The starting design is a nanobody against a PTS EIIA type-1 domain-containing protein from Peptostreptococcaceae, possibly just one domain of it. All structures and outcomes here are computational predictions, with no experimental check.

Target: MFPIFKKKKKQEVITSCISGKIVPIEKVNDGVFSAKILGEGVGIYPHEEIVLSPCDGEIVSVMQETKHAIGIKTSNNMEILIHVGINTVSMKGLGFDIFVKEGDKVSKGDKLISFSRTLIKDNNLDDVVIMVVTNSDQFENIDFKTDIDEVSNDTIILSLDNK

Starting nanobody: QVQLVESGGGLVQAGGSLRLSCAASGFTSKHFVRAWYRQAPGKEREWVAAIRTRKNLIKYADSVKGRFTISRDNAKNTVYLQMNSLKPEDTAVYYCYVLFPDIYWGQGTQVTVSA

The two are predicted to dock like this:
């Protein structure tokens, strides 16, 4: 007789994708992201120029020409958009590099995007890194931890139980 | 190759109405967000309204709630802004916007509301 094993609930853990000053998404001064029309999220004013994966998952979208945004899907179907800067599409990929493609499996800490903060600022653009959960309505009580003013790539900013 | 063309601006007296249109080309119904922003002379560009097309989620800036209505016609790849009960402080250049996940802007259409 084989014993019956119950599968342990797996907690969803999301870290900051970059070191910097974290703010609630509504404090990003852009309108669309800050109105949460794409979902719950945060802005990180970066201290570095490399975006690392905040979690294990699969790359589900990549901006190949403009290189400023990536979508990641976790095993629990959480969809995270990482978007570097405001209006940075106008730079047409200048100062950006992408290190992954659609379909890639990634682990927390894998290199995703590099960008030039100097070049963004020279174009009079905001270099805030935006992280949003684009399917926030499928999860209860998404509450990003923004009471810590400074974050690193190891800082947990969201923890949720699996549903 | 994404192109956004606004139309429908003009001069209107306070209390009047206008309907803005934003026709889009160079992409299909995969876009995440369509929105309107506006910029008054000497002021920062400010968000007005947005629609998340695949989820039919709509949001408005507080200053326009109850007066403005955003809507869409997916067959024409067009988004509208119905502006009612217009006030002089609504005077601005109105810009349409798409997030896909790149951000694209139209060229703007002038709305002038006289007292």
């Amino acid at each position: 007789m084989f014993p019956i094993f119950k599968k342990k609930k797996k907690q969803e853990v999301i870290t900051s994708c970059i070191s910097g000053k974290i703010v609630p998404i509504e404090k990003v001064n852009d309108g669309v992201f800050s109105a949460k029309i794409l979902g719950e999220g945060v802005g990180i004013y970066p201290h570095e120029e490399i975006v690392l994966s905040p979690c294990d998952g699969e790359i589900v979208s990549v901006m190949q020409e403009t290189k400023h945004a990536i979508g990641i899907k976790t095993s629990n179907n959480m969809e995270i958009l990482i978007h570097v800067g405001i209006n940075t599409v106008s730079m047409k990929g200048l100062g950006f590099d992408i290190f992954v493609k659609e379909g890639d499996k990634v682990s927390k800490g894998d290199k995703l995007i590099s960008f030039s903060r100097t070049l963004i600022k020279d174009n009079n653009l905001d270099d805030v890194v935006i992280m949003v959960v684009t399917n926030s309505d499928q999860f209860e009580n998404i509450d990003f931890k923004t009471d810590i003013d400074e974050v690193s790539n190891d800082t947990i900013i969201l923890s949720l139980d699996n549903k | 190759q994404v192109q956004l063309v606004e139309s429908g601006g003009g001069l209107v007296q306070a209390g009047g109405s206008l309907r803005l249109s934003c026709a889009a080309s160079g992409f299909t119904s995969k876009h995440f967000v369509r929105a309107w922003y506006r910029q008054a002379p000497g002021k920062e560009r400010e968000w007005v309204a947005a629609i998340r097309t695949r989820k039919n989620l709509i949001k408005y800036a507080d200053s326009v709630k109850g007066r403005f209505t955003i809507s869409r016609d997916n067959a024409k790849n067009t988004v509208y802004l119905q502006m009612n009960s217009l006030k002089p402080e609504d005077t601005a250049v109105y810009y349409c916007y798409v997030l896909f996940p790149d951000i694209y802007w139209g060229q703007g259409t002038q709305v002038t509301v006289s007292a």

Numbering is sequential along each chain, and replacements are always in the nanobody. Its Val33 (CDR1), Ala50, Arg52 and Leu57 (CDR2), and Leu99 (CDR3) gather around target Ile37 and Leu38, a hydrophobic stretch of loop. Framework Tyr37 and Trp47 meet the nearby target segment from Asp30 to Ala35, and CDR2 Lys55 forms a salt bridge with target Asp137. CDR3 also reaches target Met63, His68 and Val89. This design is the first reference, and each candidate is built from and compared with the best so far.

## Candidate 1

Phe100 to Pro and Ile103 to Ser, both in CDR3, leave predicted binding essentially unchanged. Pro100 rests against target Leu38, where phenylalanine has no consistent contact. Ile103 only grazes target His83, Asn87 and Val89, and serine is similarly loose beside target Met63 and Val89. Neither original side chain appears to contribute much, and the reference stays.

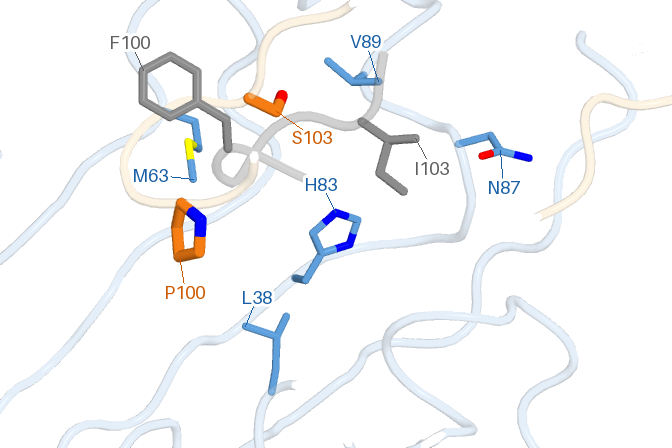
Phe100 to Pro and Ile103 to Ser (old side chains gray, new orange) near target Leu38, Met63, His83 and Val89 (blue). Dashes in these pictures mark polar contacts in a single prediction; the discussion ignores those that don't recur across predictions.

## Candidate 2

With Val33 to Ser, Ala50 to Trp and Asp102 to Glu, predicted binding is greatly reduced, and the model cannot place the nanobody reliably. In the reference, Val33 and Ala50 both touch target Ile37, while CDR3 Asp102 hydrogen-bonds to target Thr66. Serine's polarity or tryptophan's bulk may suit the hydrophobic loop poorly, but the effects cannot be separated.

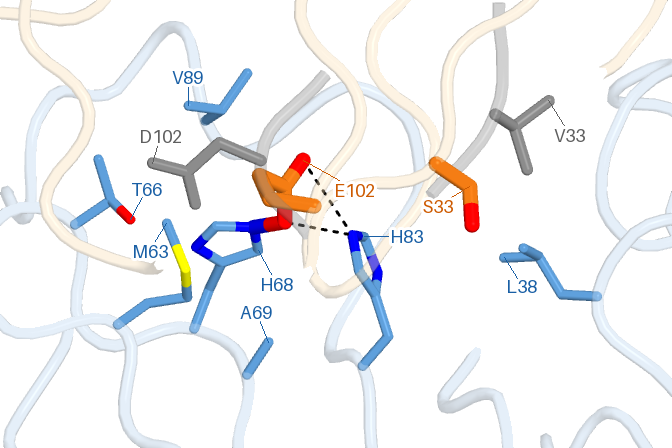
Asp102 to Glu and Val33 to Ser, with target Leu38, Met63, Thr66 and His68.

## Candidate 3

Phe32 to Leu in CDR1 and Leu99 to Val in CDR3 give a candidate that is less likely to bind, by the model. Its placement is uncertain. Phe32 has no regular partner, but Leu99 lies against target Phe33 and Leu38, and a β-branched valine may fit them less well.

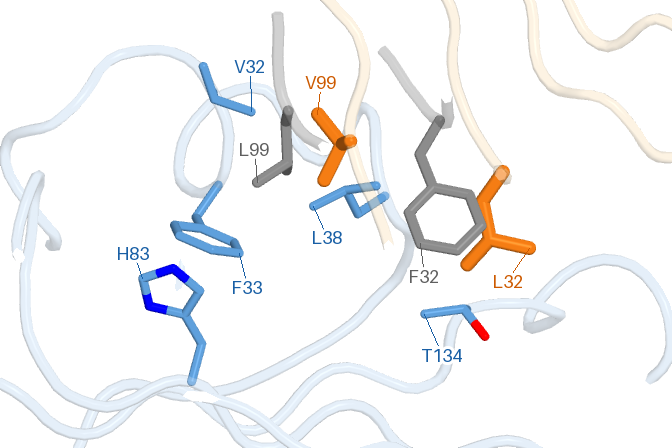
Leu99 to Val and Phe32 to Leu, with target Val32, Phe33 and Leu38.

## Candidate 4

For Val33 to Glu with Tyr97 to Asp, the predicted effect is strongly negative, and no dependable complex emerges. Val33 and CDR3 Tyr97 both cover target Val32 in the reference. Burying carboxylates against such a nonpolar surface is probably costly. The starting design remains the reference.

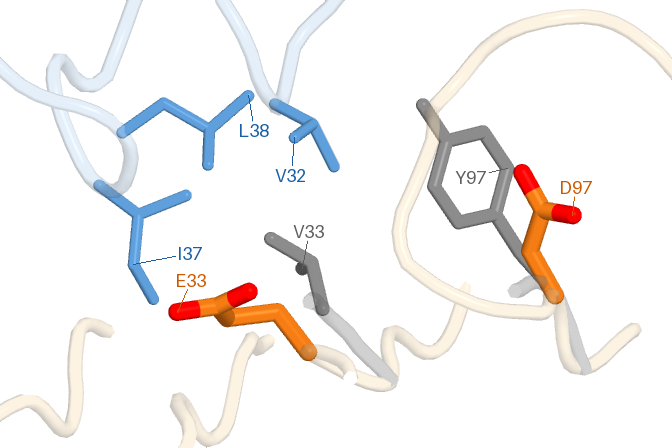
Val33 to Glu and Tyr97 to Asp, overlaid on the reference pose, with target Val32, Ile37 and Leu38.

## Candidate 5

Val33 to Ala, Pro101 to Ile and Ile103 to Glu greatly improve predicted binding. In place of isoleucine's glancing contacts, Glu103 lies against target Met63, His83 and Val89 and hydrogen-bonds to target His68 and His83. A carboxylate is a natural acceptor for histidine donors, making this a plausible source of the gain, though it is not isolated.

Ala33 keeps target Leu38 but gives up Val32 and Ile37. CDR3 position 101 switches from target Met63 to Ser61, and nanobody Asp102 loosens its contact with that methionine. All three replacements pass into the new reference.

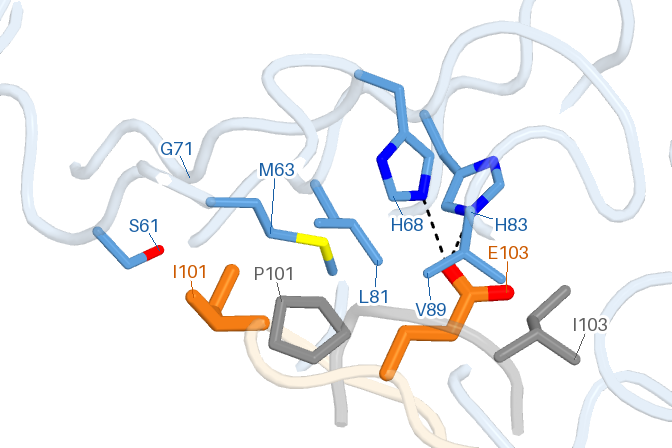
Ile103 to Glu and Pro101 to Ile, with target Ser61, Met63, His68, His83 and Val89.

## Candidate 6

After Arg54 to Ser in CDR2 and Asp102 to Phe in CDR3, the nanobody is more likely to bind, by the model. The replaced residues' contacts do not explain this: position 54 has no lasting partner, and position 102 just brushes target Met63, before and after.

Elsewhere, nanobody Lys55 settles against target Asp137 and Lys59 gains a hydrogen bond to the target Ala35 backbone, while Arg52 loses its bond to the target Leu38 backbone. This candidate becomes the reference.

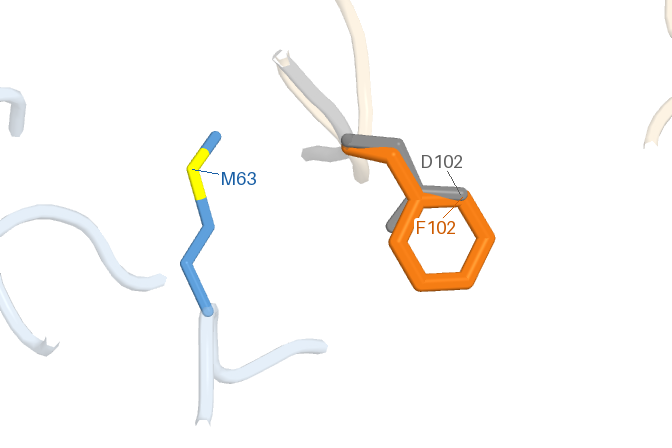
Asp102 to Phe beside target Met63.

## Candidate 7

Ala50 to Met with Ile101 to Arg makes binding much less likely, by the model, which finds no trustworthy pose. Methionine may be too large for alanine's place against target Ile37. Arginine also introduces a long, charged side chain where isoleucine meets target Ser61. Neither is kept.

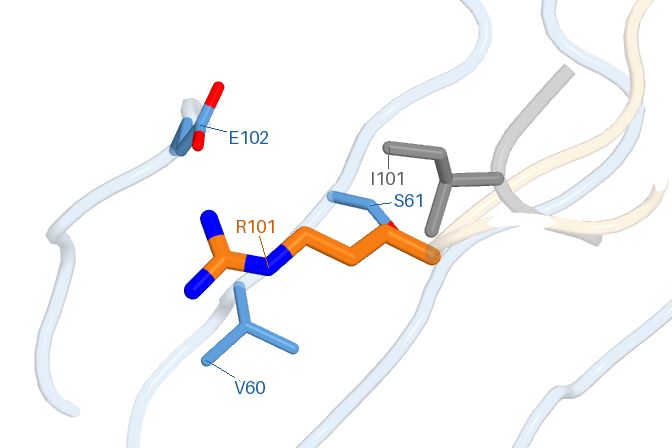
Ile101 to Arg near target Val60, Ser61 and Glu102.

## Candidate 8

The predicted effect of Arg52 to Tyr, Leu99 to Asn and Phe100 to Met is strongly negative, leaving the pose unresolved. In the reference, Arg52 hydrogen-bonds to the backbone of target Ile37 and Thr134, a reach that tyrosine's single hydroxyl is unlikely to match. Asparagine makes the hydrophobic position 99 polar, and methionine removes the ring that now leans on target Thr134.

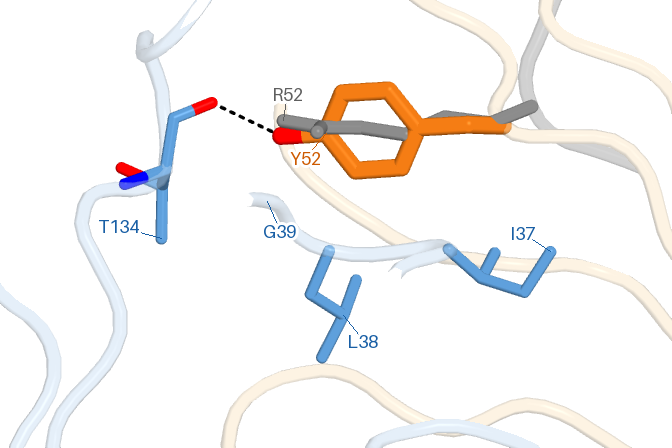
Arg52 to Tyr, with target Ile37, Leu38, Gly39 and Thr134.

## Candidate 9

Ala35 to Arg in CDR1, Arg52 to Met and Leu99 to Lys sharply reduce predicted binding. The model settles on no clear arrangement. Arginine adds bulk where alanine skims target Val32, methionine cannot donate Arg52's hydrogen bonds, and lysine brings charge toward target Phe33 and Leu38. Any of these could be responsible.

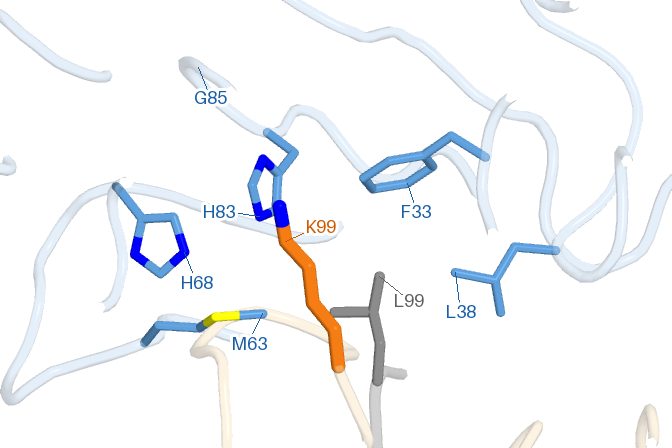
Leu99 to Lys, overlaid on the reference pose, with target Phe33, Leu38 and His83.

## Candidate 10

A candidate carrying Ala33 to Thr, Arg52 to Tyr and Leu57 to Ile is far less likely to bind, by the model, and its position is unreliable. Arginine's backbone bonding is again at stake. The other replacements alter the shapes presented to target Leu38 and Ile37, respectively, so tyrosine cannot take all the blame.

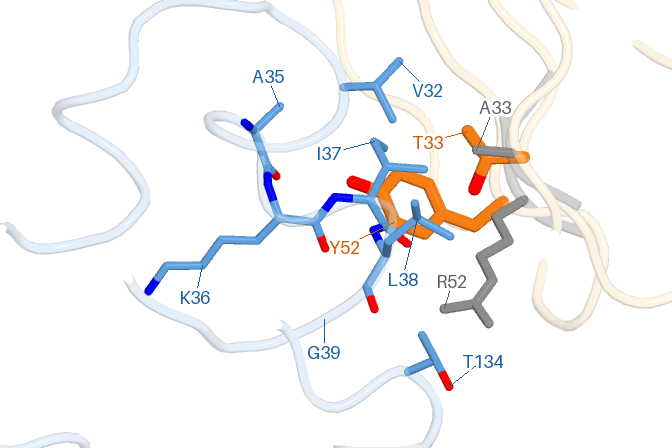
Arg52 to Tyr and Ala33 to Thr, overlaid on the reference pose, with target Ile37, Leu38 and Thr134.

## Candidate 11

Predicted binding is heavily reduced by Ala33 to Met and Phe100 to Thr. Met33 reaches target Ile37 as well as Leu38, but Thr100 retains little of phenylalanine's contact with target Thr134. The nanobody shifts: Arg52 gains a salt bridge to target Asp137, while framework Tyr37 loses its hydrogen bonds to the backbone of target Asp30 and Val32. The new contacts apparently do not compensate.

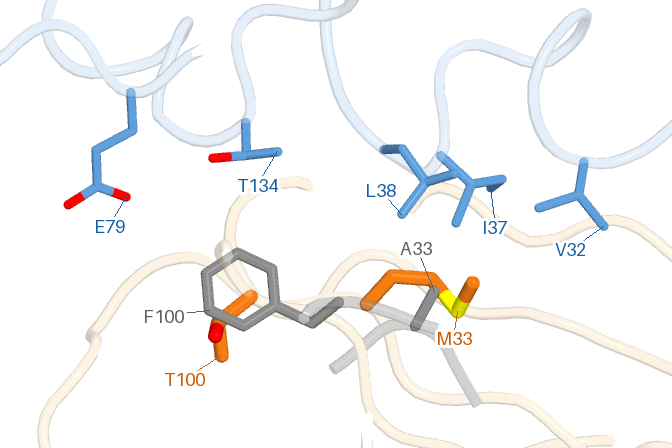
Ala33 to Met and Phe100 to Thr, with target Ile37, Leu38 and Thr134.

## Candidate 12

Arg52 to Lys and Phe100 to Gln have a large negative predicted effect. Lysine keeps the charge and the hydrogen bond to the target Thr134 backbone, but loses the bond to target Ile37 and the contact with Leu38. Arginine's broad guanidinium group may therefore matter beyond its charge. However, Gln100 also leaves target Thr134, and nanobody Glu103 loses target Met63.

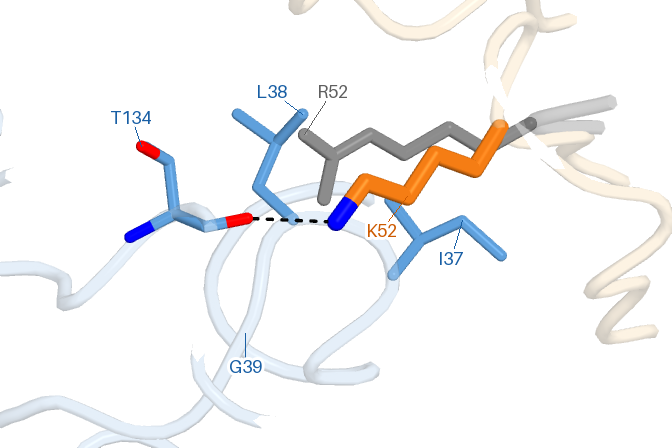
Arg52 to Lys, with target Ile37, Leu38, Gly39 and Thr134.

## Candidate 13

Combining Ala50 to Ile, Phe100 to Thr and Phe102 to Met, the candidate is much less likely to bind, by the model. Ile50 still touches target Ile37, and Met102 engages target Met63 and Val89, but Thr100 has no stable partner. The pose moves, separating Ala33 from target Leu38 and again breaking Tyr37's hydrogen bonds. Crowding at position 50 is possible, though Thr100 is common to this shift and that of candidate 11.

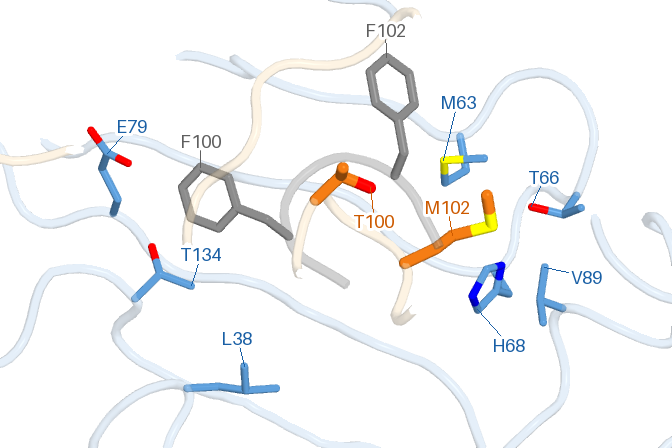
Phe102 to Met and Phe100 to Thr, with target Met63, Val89 and Thr134.

## Candidate 14

With Ala33 to Pro, Ile101 to Leu and Phe102 to Glu, the predicted effect is severely negative, and the docking is uncertain. Proline may distort the backbone facing target Leu38. The CDR3 replacements change the branching beside target Ser61 and add charge near target Met63, but their roles are unclear.

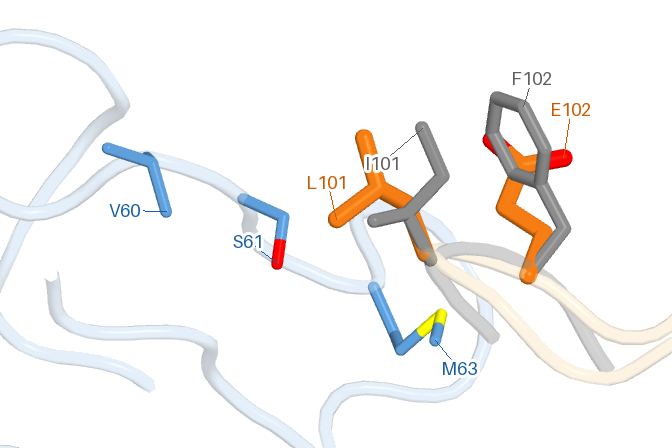
Ile101 to Leu and Phe102 to Glu, with target Val60, Ser61 and Met63.

## Candidate 15

Leu99 to Ile and Glu103 to Gln leave predicted binding much reduced. Ile99 keeps target Phe33 and Leu38 and adds Val32. Gln103 stays against target His83 and Val89 but loses the hydrogen bonds to the histidines, suggesting that the carboxylate matters. Nanobody Lys59 also loses its backbone bond to target Ala35, and the isoleucine may contribute. The reference stands.

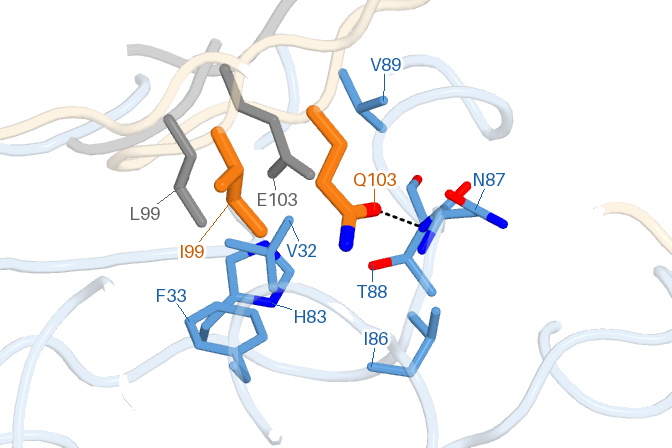
Glu103 to Gln and Leu99 to Ile, with target Val32, Phe33, His83 and Val89.

## The final design and the target's preferences

The best design is candidate 6, carrying Val33 to Ala, Arg54 to Ser, Pro101 to Ile, Asp102 to Phe and Ile103 to Glu. Its interface is modelled with confidence, and predicted binding is greatly improved over the start.

Final nanobody: QVQLVESGGGLVQAGGSLRLSCAASGFTSKHFARAWYRQAPGKEREWVAAIRTSKNLIKYADSVKGRFTISRDNAKNTVYLQMNSLKPEDTAVYYCYVLFIFEYWGQGTQVTVSA

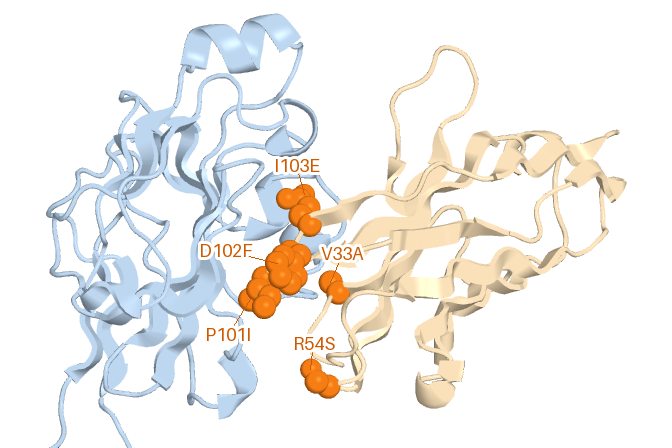
The final complex, with the target pale blue, the nanobody pale orange and side chains differing from the start as orange spheres.

Because replacements come in groups, individual preferences are inferences. Around target Val32, Phe33, Ile37 and Leu38, the predictions favor a close nonpolar fit: small alanines at nanobody positions 33 and 50, leucines at 57 and 99, and Tyr97. Phe100 and Ile101 extend the surface to target Thr134 and Ser61.

They also favor specific polar partners: nanobody Glu103 for target His68 and His83, Arg52 for the backbone of target Ile37 and Thr134, and Lys55 for target Asp137. Nanobody Tyr37 and Lys59, never replaced, supply further backbone hydrogen bonds.

The predictions disfavor charge against the hydrophobic patch, bulk at position 50, and replacements that cost Tyr37 its hydrogen bonds. Even conservative changes to Arg52, Leu99 or Glu103 occur only in poorer candidates.